Side-chain replacements in a nanobody against FAM136A

The target was the protein FAM136A: MAEAHQARVLKTIEDMVQSLERYHIRKMQGLMFKCSAECCERSVDSMSQVHNCIERCHTPLAQAQGLVTNELEKFQDRLTRCTMHCNDKARDLLDSGAKEPAVRALMENCVGSCVDDHVNLIPSMTHRLKENLNSIPQ

The starting nanobody, numbered sequentially rather than by an antibody scheme, was: EVQLLESGGGEVQPGGSLRLSCAASGFKFMLYPMHWYRQAPGKQREWVSTISTSGSTKYAESVKGRFTISRDNAKNTLYLQMSSLRAEDTAVYYCARQSLISDTKLVWGQGTLVTVKP

Here is the predicted structure of the unmutated complex.
Amino acid sequence: MAEAHQARVLKTIEDMVQSLERYHIRKMQGLMFKCSAECCERSVDSMSQVHNCIERCHTPLAQAQGLVTNELEKFQDRLTRCTMHCNDKARDLLDSGAKEPAVRALMENCVGSCVDDHVNLIPSMTHRLKENLNSIPQ
Amino acid sequence: EVQLLESGGGEVQPGGSLRLSCAASGFKFMLYPMHWYRQAPGKQREWVSTISTSGSTKYAESVKGRFTISRDNAKNTLYLQMSSLRAEDTAVYYCARQSLISDTKLVWGQGTLVTVKP
């Protein structure tokens, strides 16, 4: 049961990341390489000036990667807090004298609800990420 | 199959440094928070450090300022840079992957031994 929930969360996140990479990140990476190549064409620049030029070309992609990883961290933190609350409920039920099958059932149902609620948020999270990625200056 | 393979352990003098590595395979490494734990002889396994998917780090008080956790998502590798080593740092060090849905379900590596000789 926990492994099935884990696999479901993983697949949904992988689909989101793949969409963001295919339709946004890959284009930004291509622009970064084109920008970097142009930095190397200026024969009068010093080695430091060329390296600084190239570093500036990487900023939009770095910002994009940061947006994605920050949103993933927020999602994981929220989901983990939800499942920690499930553990607390299961502990309270056990402490009140409930038997192990009833405690296990509560835990499994509670975790399933946490996963359902958070997976249902991924479409809106994906939309917000796409908007934020589109707003990064190139 | 999920695999975590630690390396870089060995013997070192007090005040010395070591860099541990954990090679990850069989899962999407970048999506998971990762941890280092250690187990000294005769003691329970204890948390050492955590790095989140965004790269945020946390450390046990006993290692703050001496140990640095890092990750390289392109190489699927977790690192622990250990400096100013002390005799009490002697332990088997374990790499651990956190579940996406729980911070209490960990997948463990086999461990690598670090010995700080007096």

All structures and changes in binding described here were predicted by computation, and none was measured.

Round 1 combined S54→P in the nanobody's CDR2 with L100→F in CDR3, and the modelled interaction got weaker. S54 had rested against target T69 and E73 and hydrogen-bonded to E73. L100 had packed against target Q6, V9 and L10, with a backbone hydrogen bond to Q6. The variant could not be placed reliably, so its contacts were unknown. Losing the serine hydroxyl or crowding the helix with a ring could each have been responsible. The starting design remained the incumbent, the best design so far and the basis for the next variant.

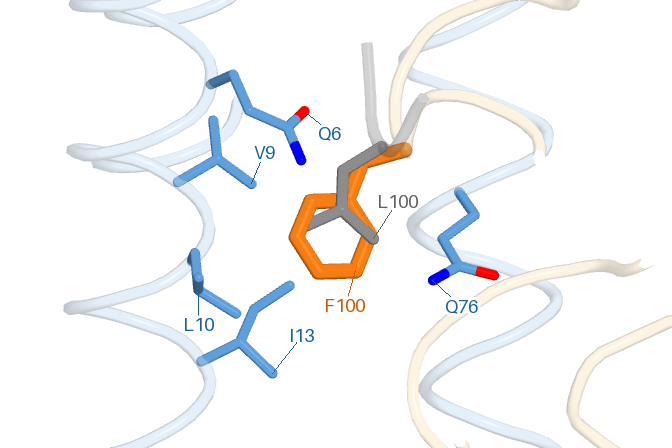
L100→F is overlaid on the earlier pose near target Q6, V9 and L10, with the old side chain gray, the new one orange and target residues blue. Throughout, dashed lines are the polar contacts of just the one model drawn; the text counts only contacts that most of the models share.

Round 2 made Q98→S and T104→H in CDR3, which together were predicted to impair binding. Q98 had only grazed target T80, as T104 had target N87. No dependable pose emerged, and such marginal contacts did not explain the loss.

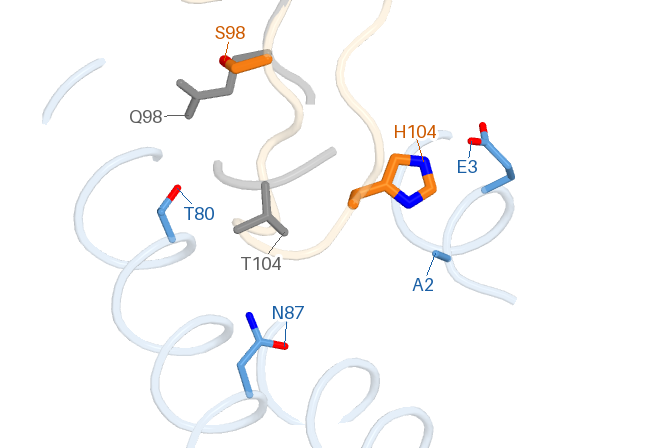
Q98→S and T104→H are overlaid on the earlier pose with target A2, E3, T80 and N87.

In round 3, D103→Q in CDR3 weakened the modelled interaction. The aspartate had lain against target T80, while the glutamine variant's placement was uncertain. Exchanging the negative charge for a longer, neutral amide was apparently of no use here.

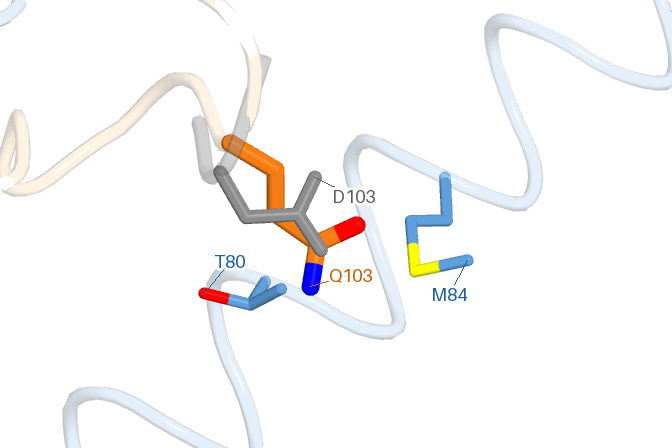
D103→Q is shown with target T80 and M84.

Round 4 paired L31→D in CDR1 with S54→R, and predicted binding declined. L31 had packed against target I13 and made a backbone hydrogen bond to target Q76. With no trustworthy pose, the cause could only be inferred: a carboxylate is a poor partner for isoleucine, and arginine may have been too large for serine's place beside target E73, despite its complementary charge.

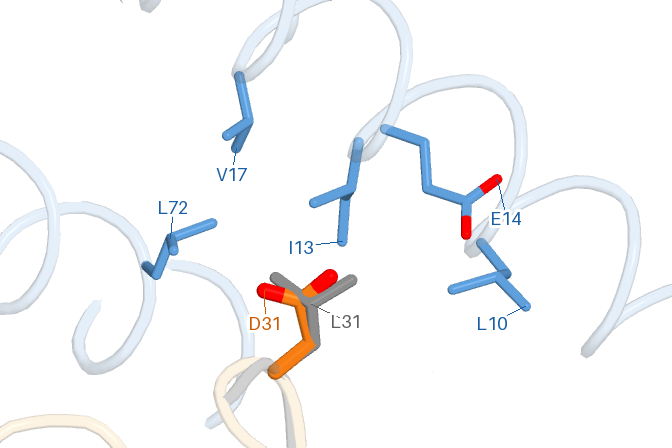
L31→D is overlaid on the earlier pose near target L10, I13, E14, V17 and L72.

The replacement in round 5, R97→G in CDR3, was predicted to impair binding. R97 had made only glancing contact with target Q6, and the variant had no well-defined position on the target. Direct contacts explained little, although glycine might have loosened the base of the loop.

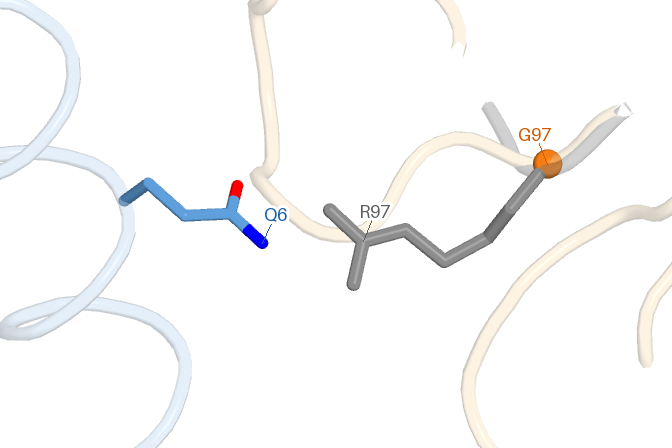
R97→G is overlaid on the earlier pose beside target Q6.

Round 6 tried D103→L, and the modelled interaction got weaker. Whether leucine kept the aspartate's contact with target T80 was unknown, since the complex was too uncertain to read. Together with the glutamine result, this suggested that neither shedding the charge nor adding hydrophobic surface was enough.

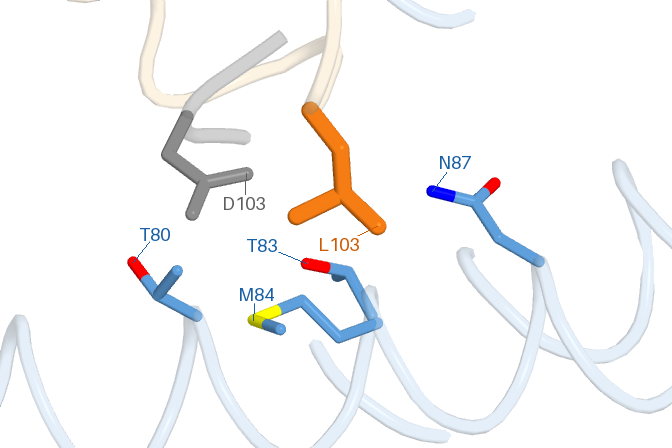
D103→L is overlaid on the earlier pose with target T80, T83, M84 and N87.

With K28→M in CDR1, round 7 lowered predicted binding. K28 had leaned against target E14, and the variant gave no reliable pose. Methionine has much of lysine's length but no charge, so the attraction to that glutamate probably mattered.

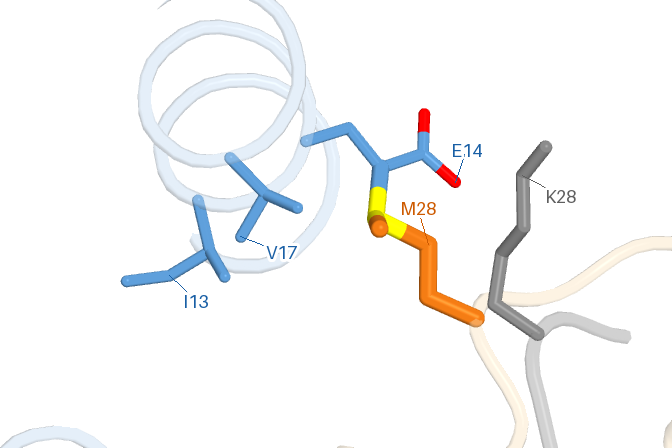
K28→M is shown with target I13, E14 and V17.

Round 8 tried D103→R, and the modelled interaction got much stronger. Where aspartate had simply rested on target T80, arginine hydrogen-bonded to T80 and to the backbone of target D77, and packed along target T80, R81 and M84. It also came close to the positive charge of R81, a cost that seemed to be outweighed. Given the glutamine and leucine results, the likely advantage was arginine's combination of a long stem for packing and a tip rich in hydrogen-bond donors. This variant became the incumbent.

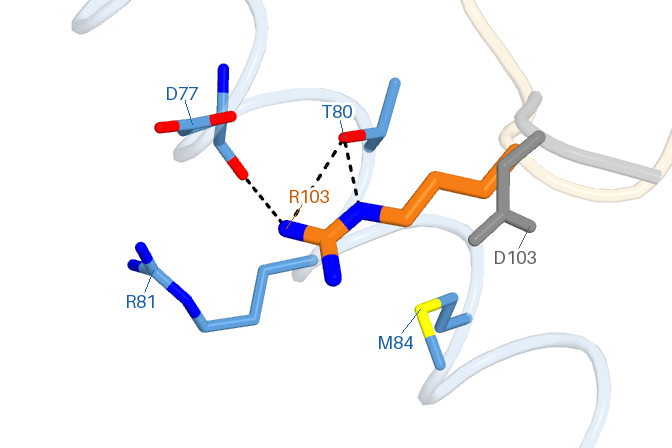
D103→R is shown with target D77, T80, R81 and M84.

Round 9 added S56→G in CDR2 and S99→A in CDR3, a pair predicted to impair binding. Glycine gave up S56's faint contact with target E73, and alanine only brushed target Q6, to which S99 had hydrogen-bonded. Elsewhere, nanobody I101 gained a backbone hydrogen bond to Q6, while nanobody S52 stopped packing against E73. The missing hydroxyl at position 99 was a plausible cause, but neither replacement was tested alone.

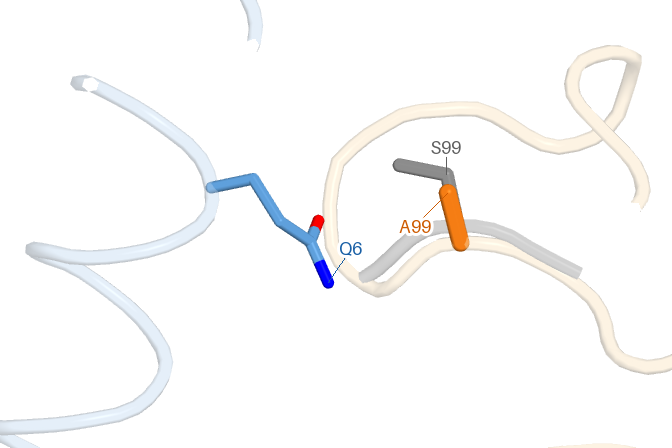
S99→A is shown beside target Q6.

Round 10 brought M30→F in CDR1 together with S52→K in CDR2, and the pair was predicted to improve binding. M30 had made no lasting contact, whereas phenylalanine packed against the hydrophobic target V17. Lysine lost serine's hydrogen bond to target E73 but still lay against that residue, and it reached target D77 to form a salt bridge. Nanobody T53 also gained hydrogen bonds to the backbone of target T69 and E73, and nanobody S56 gained one to E73. Both new side chains suited their surroundings, so the credit could not be divided. The new incumbent carried F30, K52 and R103.

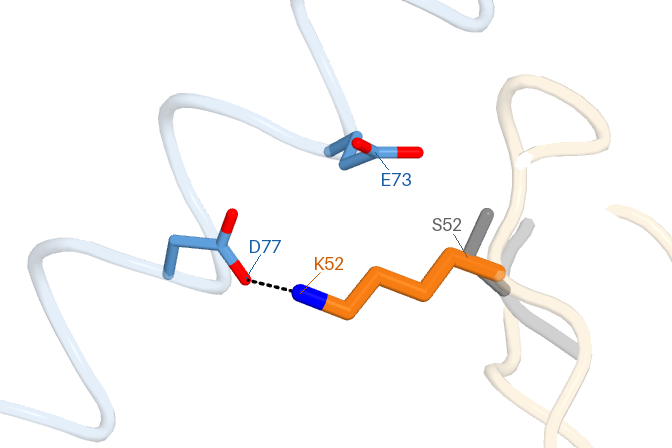
S52→K is shown with target E73 and D77.

In round 11, L100→T made the modelled interaction much weaker. Leucine's packing against target Q6, V9 and L10 dwindled to light touches, and its backbone hydrogen bond to Q6 disappeared. The nanobody also lost the incumbent's salt bridge from K28 to target E14, along with hydrogen bonds from Y32 to target Q6 and from S56 to target E73. The shorter, more polar threonine probably left this patch underfilled and unsettled the wider interface.

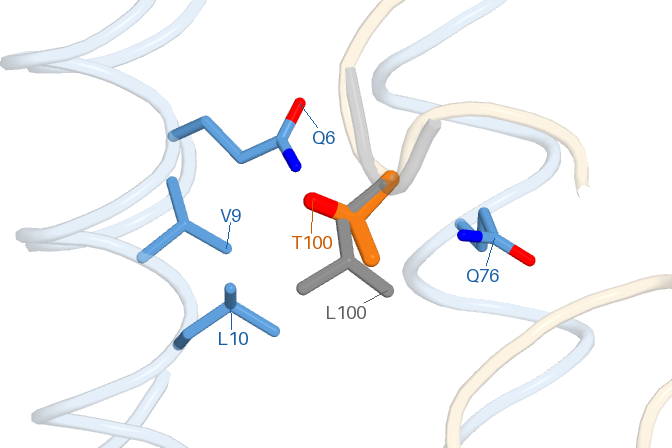
L100→T is shown with target Q6, V9, L10 and Q76.

Round 12 combined Y32→D in CDR1 with I101→Q in CDR3, and predicted binding fell sharply. Y32 had hydrogen-bonded to target Q6. I101 had nestled among target H5, Q6, V9 and L79, with a backbone hydrogen bond to target T83. No credible pose remained. Aspartate may have been too short to reach Q6, and glutamine too polar for isoleucine's site, but their effects were not separated.

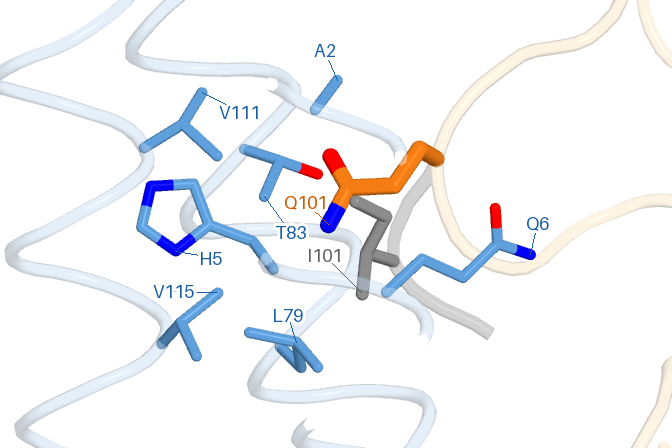
I101→Q is shown with target residues including H5, Q6, L79 and T83.

Round 13 made K52→P, which was predicted to impair binding severely. Proline scarcely reached target E73 and could not keep the salt bridge to target D77. Nanobody R103 formed its own bridge to D77, but the nanobody lost S54's packing and S56's hydrogen bond at E73, as well as K28's bridge to target E14. Proline may have distorted CDR2 besides removing a charge, so the result did not reveal how much lysine had added over serine.

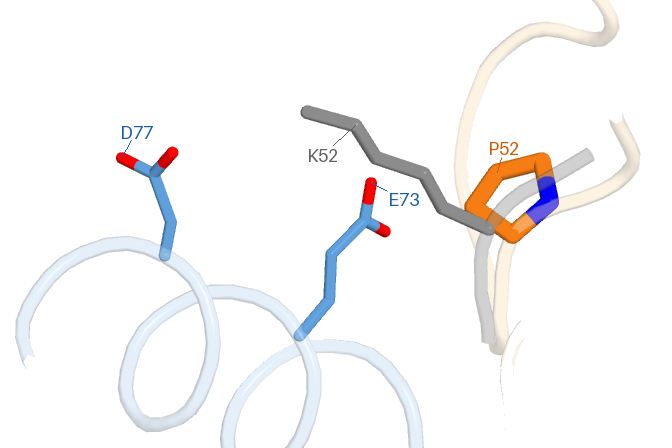
K52→P is shown with target E73 and D77.

After Q98→F in round 14, the modelled interaction was far weaker. The glutamine had hardly met target T80, and the variant could not be positioned with confidence. The contacts did not account for so large an effect, though a bulky ring might have disturbed the shape of CDR3.

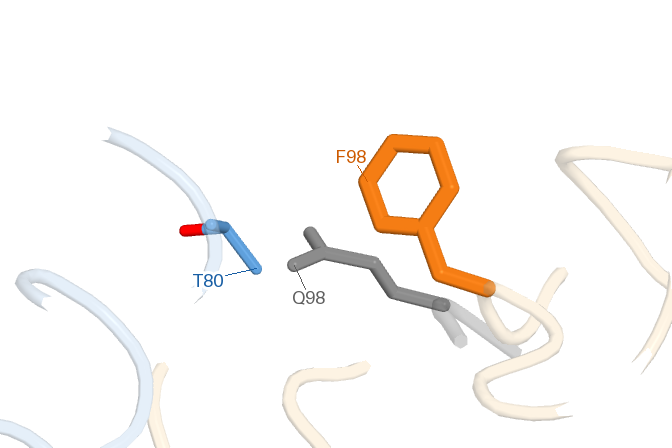
Q98→F is overlaid on the earlier pose beside target T80.

Round 15 tested L100→D and produced a large drop in predicted binding. Leucine had covered target Q6, V9 and L10, and no reliable arrangement emerged with aspartate. Burying a charge against valine and leucine is costly, and the result agreed with the threonine variant in suggesting a need for a hydrophobic side chain.

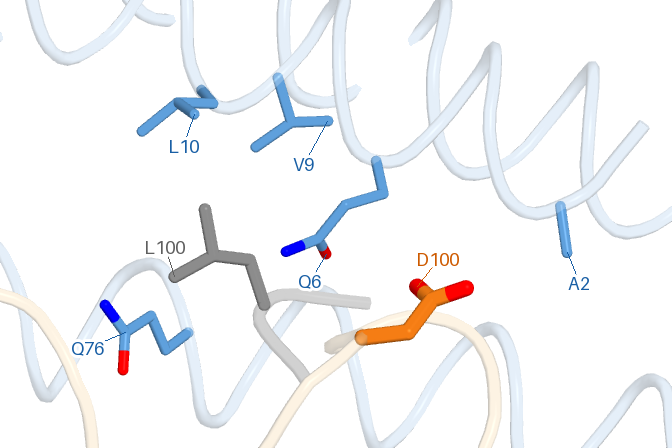
L100→D is overlaid on the earlier pose near target Q6, V9 and L10.

Round 16 joined L31→N to R97→S, and the modelled interaction weakened greatly. In the incumbent, L31 had packed against target I13 and L72, while R97 had only skimmed target Q6. The variant's contacts could not be determined. Both polar replacements of L31 had now accompanied losses, consistent with a hydrophobic site, but neither came alone, and removing R97 had already been unfavorable by itself.

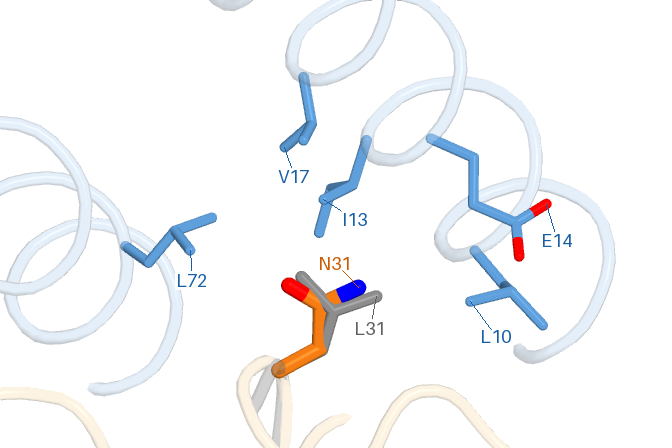
L31→N is overlaid on the earlier pose near target L10, I13, E14, V17 and L72.

Round 17 made L100→P and K105→D in CDR3, which were predicted to impair binding heavily. Proline packed against target L10 and Q76 but lacked leucine's packing on target Q6 and V9 and its backbone hydrogen bond to Q6. Position 105 merely traded a light touch on target A2 for one on Q6. The nanobody gained packing from L31 to target E14 and from Y32 to target L10, plus a salt bridge from K52 to target E73. However, it lost K28's bridge to E14 and the hydrogen bonds from Y32 to Q6 and from T53 to the backbone of target T69. Earlier results at position 100 made proline the likelier cause, although the charge reversal could have contributed.

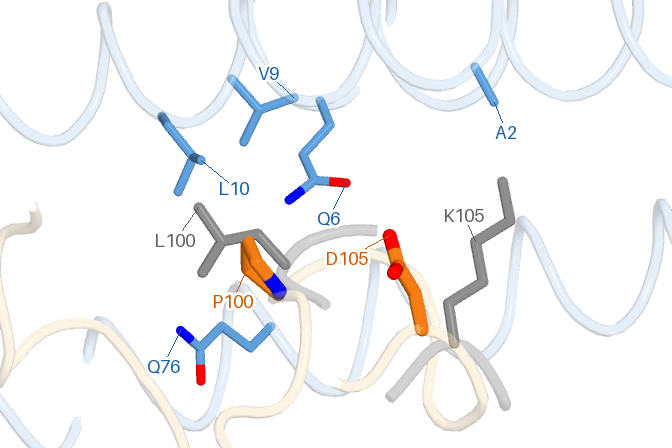
L100→P and K105→D are shown with target A2, Q6, V9, L10 and Q76.

The best design overall was the incumbent from round 10, carrying M30→F, S52→K and D103→R. Its interface was modelled with confidence, and its predicted binding was far stronger than that of the starting nanobody.

Its sequence was: EVQLLESGGGEVQPGGSLRLSCAASGFKFFLYPMHWYRQAPGKQREWVSTIKTSGSTKYAESVKGRFTISRDNAKNTLYLQMSSLRAEDTAVYYCARQSLISRTKLVWGQGTLVTVKP

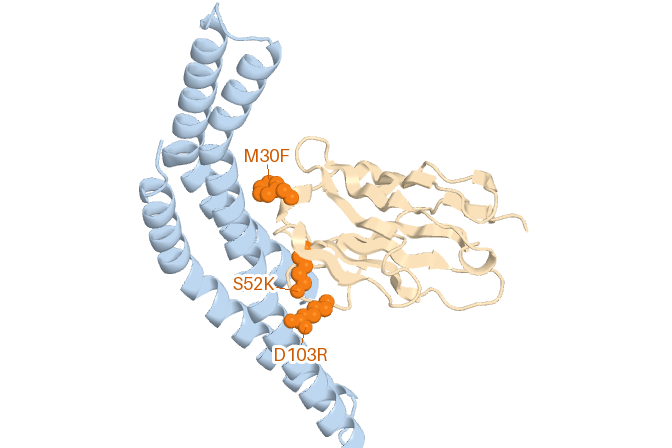
The whole final complex is shown with the target pale blue, the nanobody pale orange and the side chains that differ from the start as orange spheres.

On this helical target, the predictions favored hydrophobic packing bordered by hydrogen bonds and positive charges. The clearest preferences were for leucine at nanobody position 100, against target Q6, V9 and L10, and for arginine at 103, reaching along target D77, T80 and M84. Lysines at 28 and 52 suited the acidic target E14 and D77. Support was less direct for nanobody residues changed only in pairs: hydrophobic F30, L31 and I101 for packing, and hydroxyl-bearing Y32 and S99 at target Q6 and S54 and S56 at target E73.

The predictions argued against short polar or acidic side chains at nanobody position 100, against aspartate, glutamine or leucine at 103, and against methionine at 28 or proline at 52. They also favored leaving the nanobody's R97 and Q98 in place, even though these made little contact with the target.